Side-chain substitutions in a nanobody designed against RsfS

The target is the bacterial ribosomal silencing factor RsfS: MEKNIDLKDLILKTLDSNKALDIISIDLKNKSSMADYMIIASGTSSRHIQALSEMVLEKLKTNGIKNSKIEGKESGDWKLVDGIDLIVHIFHPDKRKFYELEKIWSEIIPKEKVMI

The starting nanobody, numbered sequentially rather than by an antibody scheme, is: QVQLVESGGALVQPGGSLRLSCAASGFTVFFHFMRWYRQAPGKEREWVAGIPPILDLTSYEDSVKGRFTISRDDARNTVYLQMNSLKPEDTAVYYCAKLDGLYKDGPSFYWGQGTQVTVSS

A model of the two together, with the target as the first chain:
């Protein structure tokens, strides 16, 4: 018996079950034709961030998104998983605060400057 | 294969305006951290402006605030730098940059080839 699974919800659950922090999902269907969702999360270390990115990638591939890839090269403080219609950014918390992304997570997205 | 192609650089008089374009391929601009940098002769490359994924929360180096505006066009997968009230000090090669990695020492970028802006009376 197979269920139709919302891929966004599956990836959110994968991140949560593997102890990712501060997970948010942003619905892009009214903002961009390029993807349906963006998910932002944090890992606690370089190893954890890499592991999270690999688990997300595997989930995407086993659910039919064969062209998924990880970006960030050997850097340990950020990974991007490009799942075509679903994009996942995983940050070290220090770099996340550096880019002032915390406001996205706890409030309506403000019209304020962000140092990048 | 990530590619960034800058265009729009020109020779202009002080007080003039230019719009630089950065056409991107191999990734979706809307989902990435994008920046403009510039490098004057004999100087180090310096940050000018940035735009984060999905947000309109732009940021600027102090000397260009109020004069320069970074923006993007998602349909064209292109980043812009609108430069107004240009000064001779703005003379530089302008580079588009996409975040490539984030290390303990800081970010690394994919760079475009650059476009020359010359402000001369």
């Amino acid at each position: 018996m197979e269920k139709n699974i919302d891929l966004k919800d599956l990836i959110l659950k994968t991140l949560d079950s593997n102890k990712a922090l501060d997970i948010i999902s942003i619905d892009l269907k009214n903002k961009s034709s390029m993807a349906d969702y963006m998910i932002i999360a944090s890992g606690t270390s370089s190893r954890h961030i890499q592991a999270l990115s690999e688990m997300v990638l595997e989930k995407l591939k086993t659910n039919g998104i064969k062209n998924s890839k990880i970006e960030g090269k050997e850097s340990g403080d950020w990974k991007l998983v490009d799942g075509i219609d679903l994009i996942v950014h995983i940050f070290h918390p220090d770099k996340r605060k550096f880019y002032e992304l915390e406001k996205i997570w706890s409030e309506i997205i403000p019209k304020e400057k962000v140092m990048i | 294969q990530v590619q960034l192609v800058e265009s729009g650089g020109a020779l202009v008089q002080p007080g003039g305006s230019l719009r630089l374009s950065c056409a991107a391929s191999g990734f979706t601009v809307f989902f990435h951290f994008m920046r403009w940098y510039r490098q004057a002769p004999g100087k180090e490359r310096e940050w000018v402006a940035g735009i984060p994924p999905i947000l309109d929360l732009t940021s600027y180096e102090d000397s260009v605030k109020g004069r320069f505006t970074i923006s993007r066009d998602d349909a064209r997968n292109t980043v812009y730098l609108q430069m107004n009230s240009l000064k001779p000090e703005d003379t530089a090669v302008y580079y588009c940059a996409k975040l490539d990695g984030l290390y303990k020492d800081g970010p690394s970028f994919y760079w475009g080839q650059g476009t020359q802006v010359t402000v001369s009376s």

All structures and changes in binding described here are computational predictions, not laboratory measurements.

The first step, L57V in CDR2, is predicted to weaken binding. Binder L57 has no lasting contact with the target, and the valine variant cannot be placed on RsfS with confidence. The contacts do not explain why a smaller hydrophobic residue does worse, and the starting design remains the running best.

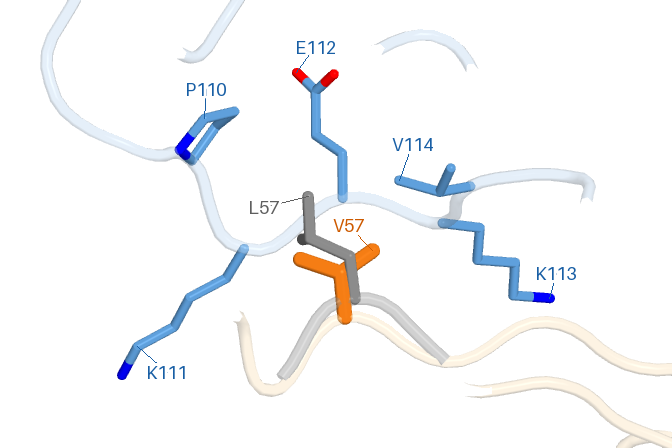
L57V laid onto the earlier pose, with the old side chain in gray, the new one in orange and target residues P110 to V114 in blue. Throughout, dashed lines are the polar contacts of just the one model drawn; the description keeps to bonds found in a majority of the models.

L55I, in the same loop, scores below the starting design and is dropped. The leucine rests against target I104, whereas the isoleucine variant has no reliable binding pose. The two residues are isomers, so shape is the likely cause: isoleucine branches next to the backbone and may not reach the target helix in the same way.

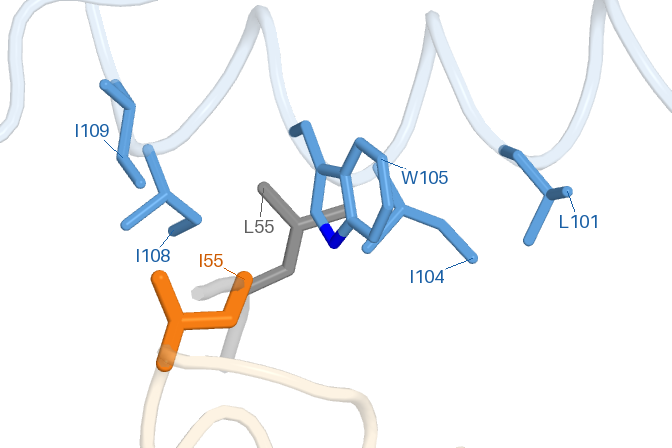
L55I beside target L101, I104, W105 and I108.

In CDR3, Y103P is predicted to destabilize the complex, so the tyrosine stays. Binder Y103 lies against target S75, and with proline the position of the nanobody becomes uncertain. Proline removes the aromatic ring and restricts the backbone, and either change could unsettle this part of the loop.

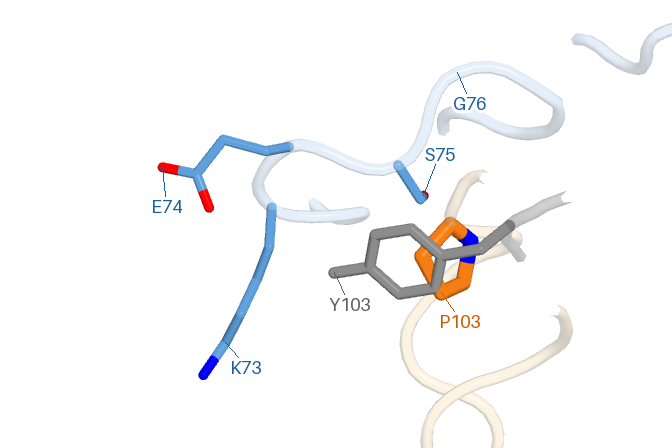
Y103P laid onto the earlier pose, near target K73, E74, S75 and G76.

The CDR1 mutation F33E scores below the running best and is not kept. The phenylalanine sits against target F91 and L101, while the glutamate variant yields no trustworthy complex. A carboxylate is costly to remove from water, and these nonpolar neighbors probably offer nothing in return.

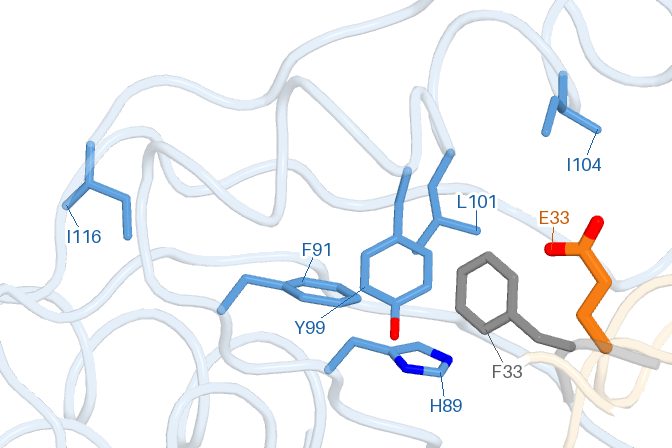
F33E among target H89, F91, Y99 and L101.

L57T is predicted to strengthen binding and becomes the running best. Where leucine has no steady partner, threonine packs against target K103 and hydrogen bonds to target E107. The nanobody also shifts, and its H32 gains packing against target E71. Threonine has nearly the shape of the valine tried earlier, which points to the hydroxyl group, rather than smaller size, as the source of the gain.

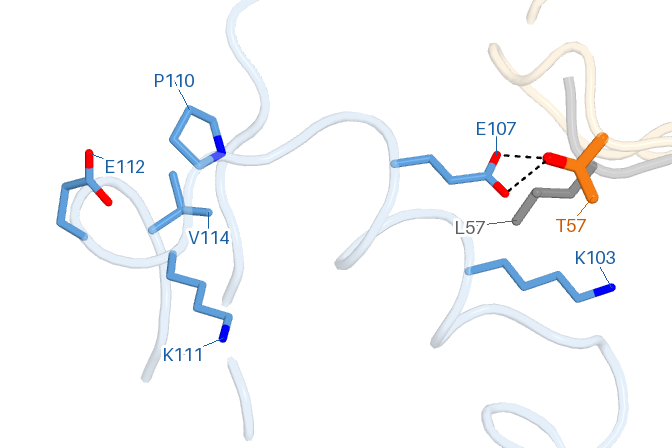
L57T with target K103, E107 and P110.

With T57 in place, L102R scores far below the running best and is discarded. Binder L102 lies among target D77, W78, F91, K95 and Y99, and its backbone hydrogen bonds to target S75 and to the main chain of D77. No dependable pose emerges for arginine. A long, charged side chain probably fits poorly among these aromatic rings, and displacing it could also break the backbone bonds.

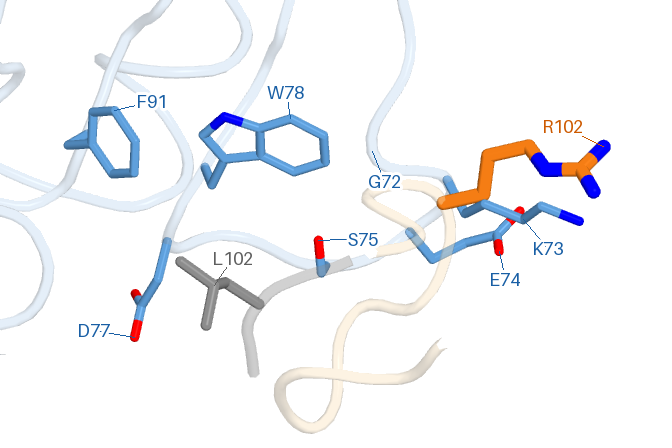
L102R laid onto the earlier pose, near target S75, D77, W78 and F91.

F31I is predicted to stabilize the complex and joins L57T in the running best. The phenylalanine touches target L28, M34, A35, M38 and I87. Isoleucine keeps M38 and I87, adds target D82 and preserves the backbone hydrogen bond to target H89, while binder F30 picks up the contact with target M34. A more compact hydrophobic residue may let CDR1 settle better on this largely nonpolar patch.

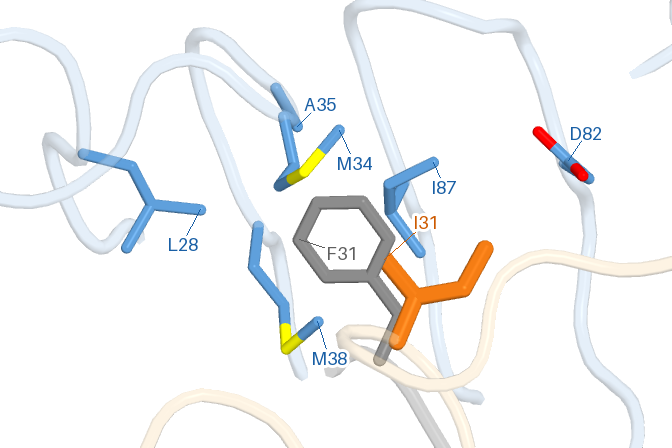
F31I among target L28, M34, M38, D82 and I87.

At the adjacent position, H32T is predicted to weaken binding greatly, and histidine is retained. Binder H32 hydrogen bonds to target E71 and packs against both E71 and L80, whereas threonine only grazes E71. The pose moves: binder I31 and P53 leave target M38, and binder L102 loses its hydrogen bond to target S75. New contacts from binder I31 to target L80 and binder Y103 to target G76 do not compensate. Threonine seems too short to replace the ring.

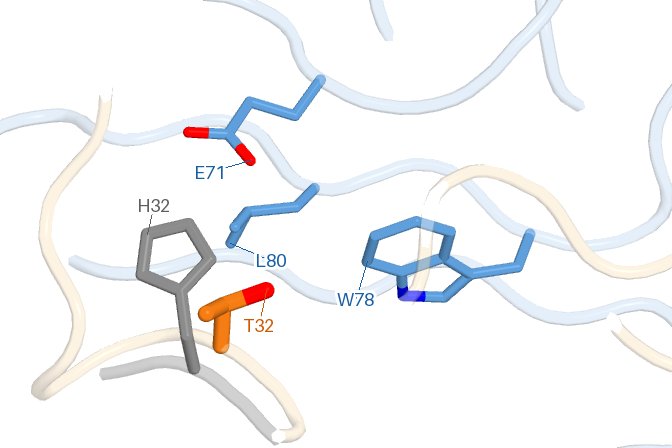
H32T next to target E71, W78 and L80.

D100Q scores about the same as the running best, which keeps its aspartate. Binder D100 packs against target K73 and forms a salt bridge with it, and glutamine retains only the packing. The charge pair therefore appears to add little, as is common when water competes for both partners.

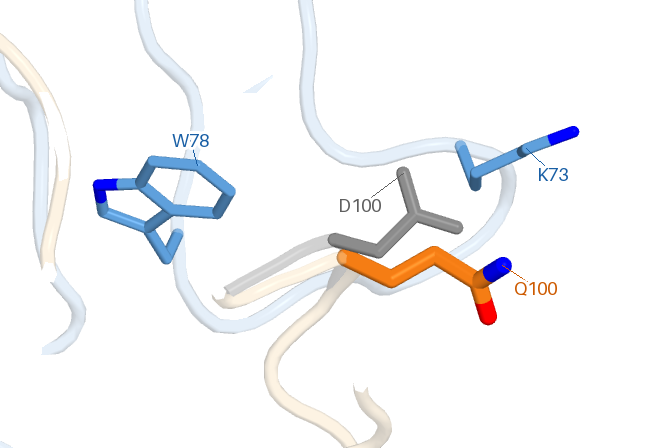
D100Q with target K73 and W78.

F30N is predicted to destabilize the complex severely and is set aside. The phenylalanine covers target S32 and M34, but the asparagine variant has no well-defined placement. A small polar amide is probably a poor substitute for a broad ring lying against methionine.

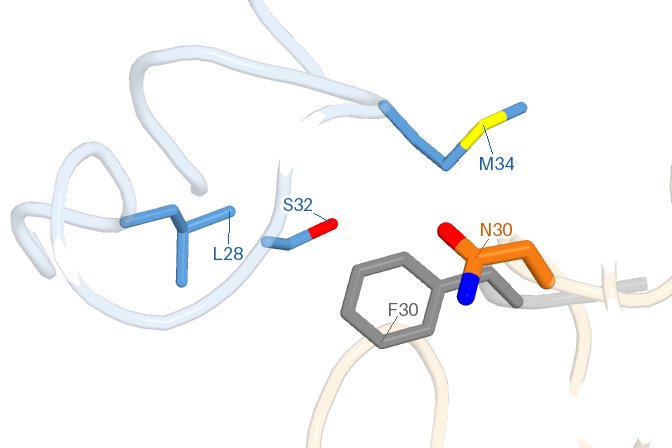
F30N near target L28, S32 and M34.

Y103H scores below the running best, which is left unchanged. In this design the tyrosine packs against target S75 and makes a backbone hydrogen bond to target K95, while histidine contacts target K73 instead. As the pose shifts, binder K104 also loses its backbone bond to K95, and binder I31 and P53 part from target M38, with I31 gaining target L80. Together with the proline result, this suggests that tyrosine helps hold CDR3 in position.

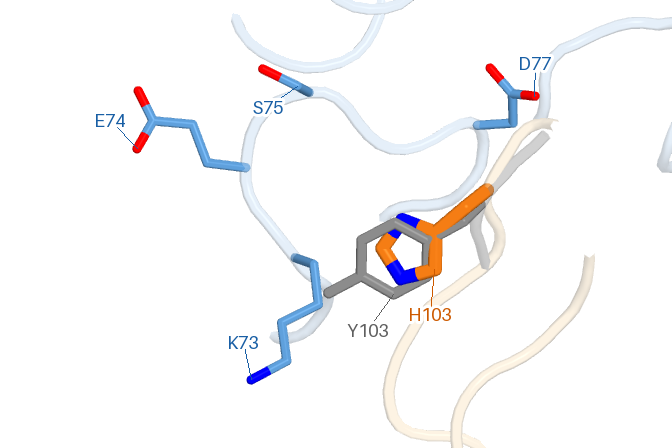
Y103H beside target K73, E74, S75 and D77.

R35N scores above the running best and is carried forward with L57T and F31I. The arginine only brushes target Y99, and the asparagine has no persistent target contact at this stage. The nanobody does move, bringing its P52 against target I104. The benefit thus looks indirect, perhaps because removing a bulky, charged side chain allows a closer fit nearby.

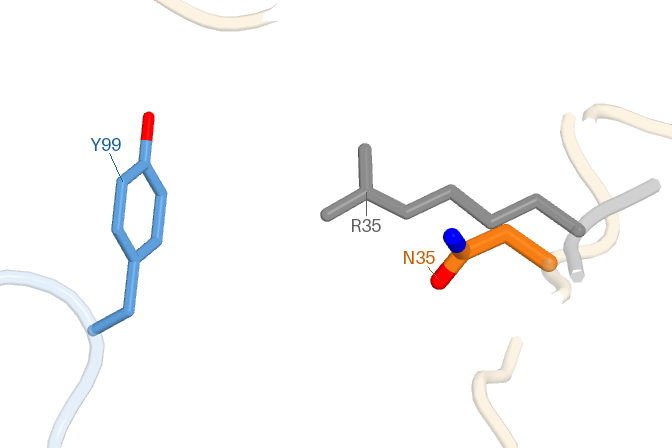
R35N with target Y99.

Tried again on this background, F33E is predicted to weaken binding sharply and is rejected. The phenylalanine now packs against target H89 and F91, and glutamate once more leaves the arrangement of the complex uncertain. Target F91 is a partner in both backgrounds, which supports the inference that this site suits a nonpolar ring better than a negative charge.

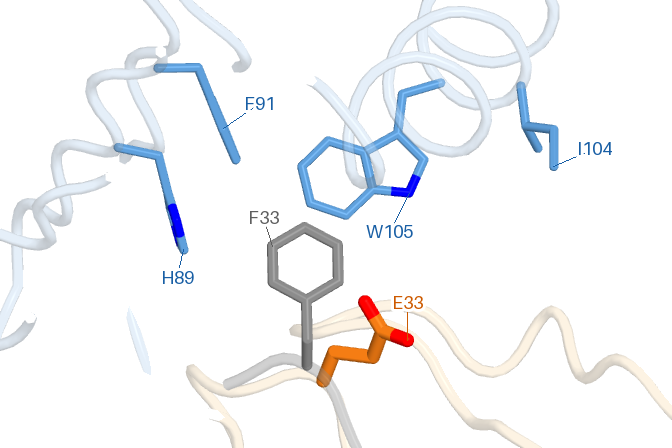
F33E among target H89, F91, I104 and W105.

G101W scores far below the running best, so glycine remains. Binder G101 makes only glancing contact with target G72, S75 and W78, and the tryptophan variant finds no convincing pose. Light contact need not mean spare room. The indole may collide with the target loop, or CDR3 may need a backbone conformation that glycine adopts more easily.

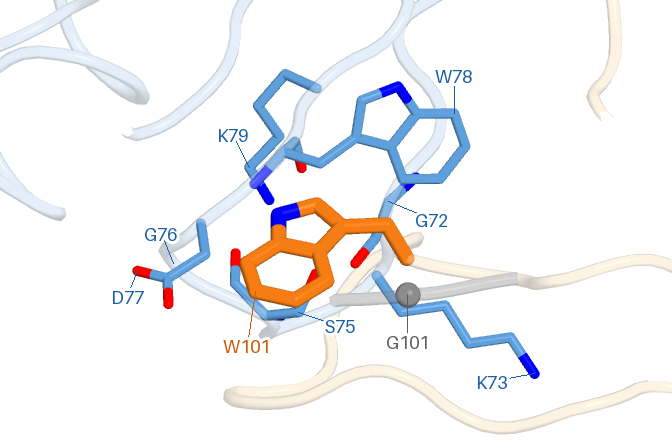
G101W laid onto the earlier pose, near target G72, K73, S75 and W78.

In CDR2, I54G is predicted to strengthen binding and is added to the running best. Isoleucine packs against target L28 and M38, whereas glycine merely skims these residues and target K31. The gains appear elsewhere: binder F30 reaches target L28, binder L55 meets target K31, and D74 of the nanobody framework hydrogen bonds to target S32. Removing the side chain plausibly lets this target loop lie closer to the surrounding binder surface.

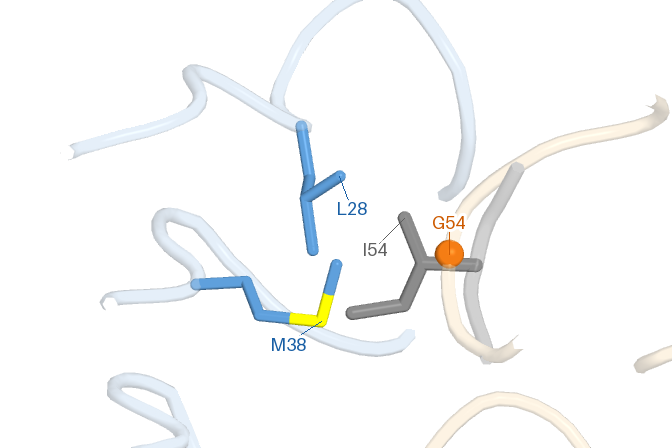
I54G next to target L28 and M38.

H32K is predicted to destabilize the complex greatly and is not adopted. Histidine still hydrogen bonds to target E71 and packs against E71 and L80, while the lysine variant cannot be positioned reliably. Although lysine could in principle pair with glutamate, this result and that of H32T suggest that the site favors a flat ring able to pack and hydrogen bond at once.

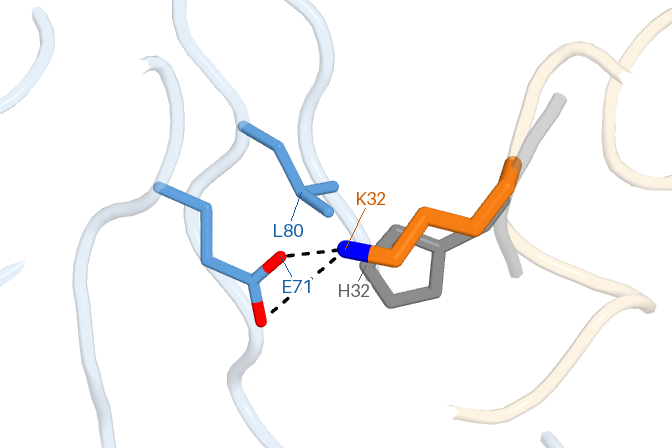
H32K beside target E71 and L80.

I31L scores far below the running best, and isoleucine is kept. Binder I31 packs against target D82 and I87 and makes a backbone hydrogen bond to target H89, but leucine retains only I87. Binder L55 exchanges target K31 for I108, and binder D74 loses its bond to target S32. Since isoleucine outscores both its isomer and the larger phenylalanine, its particular shape seems to matter beyond hydrophobicity alone.

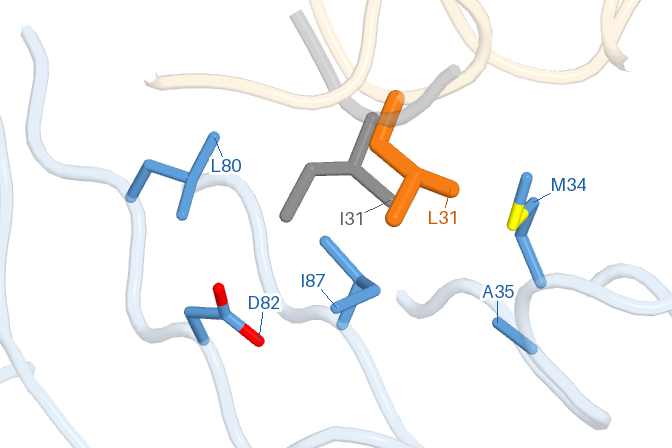
I31L among target M34, L80, D82 and I87.

The best design overall carries F31I, R35N, I54G and L57T. It scores far above the starting nanobody, and its interface is predicted with confidence. Its sequence is: QVQLVESGGALVQPGGSLRLSCAASGFTVFIHFMNWYRQAPGKEREWVAGIPPGLDTTSYEDSVKGRFTISRDDARNTVYLQMNSLKPEDTAVYYCAKLDGLYKDGPSFYWGQGTQVTVSS

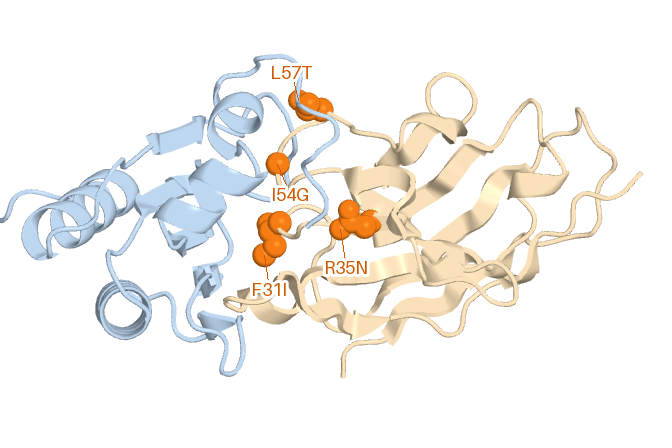
The whole final complex, with RsfS in pale blue, the nanobody in pale orange and the side chains that differ from the start as orange spheres.

Against RsfS, the predictions favor closely fitted hydrophobic side chains supported by well-placed hydrogen bonds. In CDR1, they favor an aromatic ring at position 30 over target L28, S32 and M34, isoleucine at 31 against target D82 and I87, histidine at 32 against target E71 and L80, and phenylalanine at 33 against target H89, F91, W105 and I116. In CDR3, they favor glycine at 101, leucine at 102 against target W78 and F91, and tyrosine at 103 against target S75, with the loop's backbone bonded to target S75, D77 and K95. Position 100 accepts either aspartate or glutamine beside target K73.

Around this core, the predictions favor smaller residues, asparagine at binder position 35 and glycine at 54, along with leucine at 55 against target K31, I104 and W105, and threonine at 57. In the final model, binder N35 hydrogen bonds to the backbone of target I116, while binder T57 packs against target P110 and no longer bonds to E107, so that bond is not a fixed requirement. The changes to avoid are charge at binder positions 33 and 102, a small polar residue at 30, bulk at 101, replacement of the rings at 32 and 103, and exchanges between leucine and isoleucine at 31 and 55, which look conservative but are predicted to weaken binding.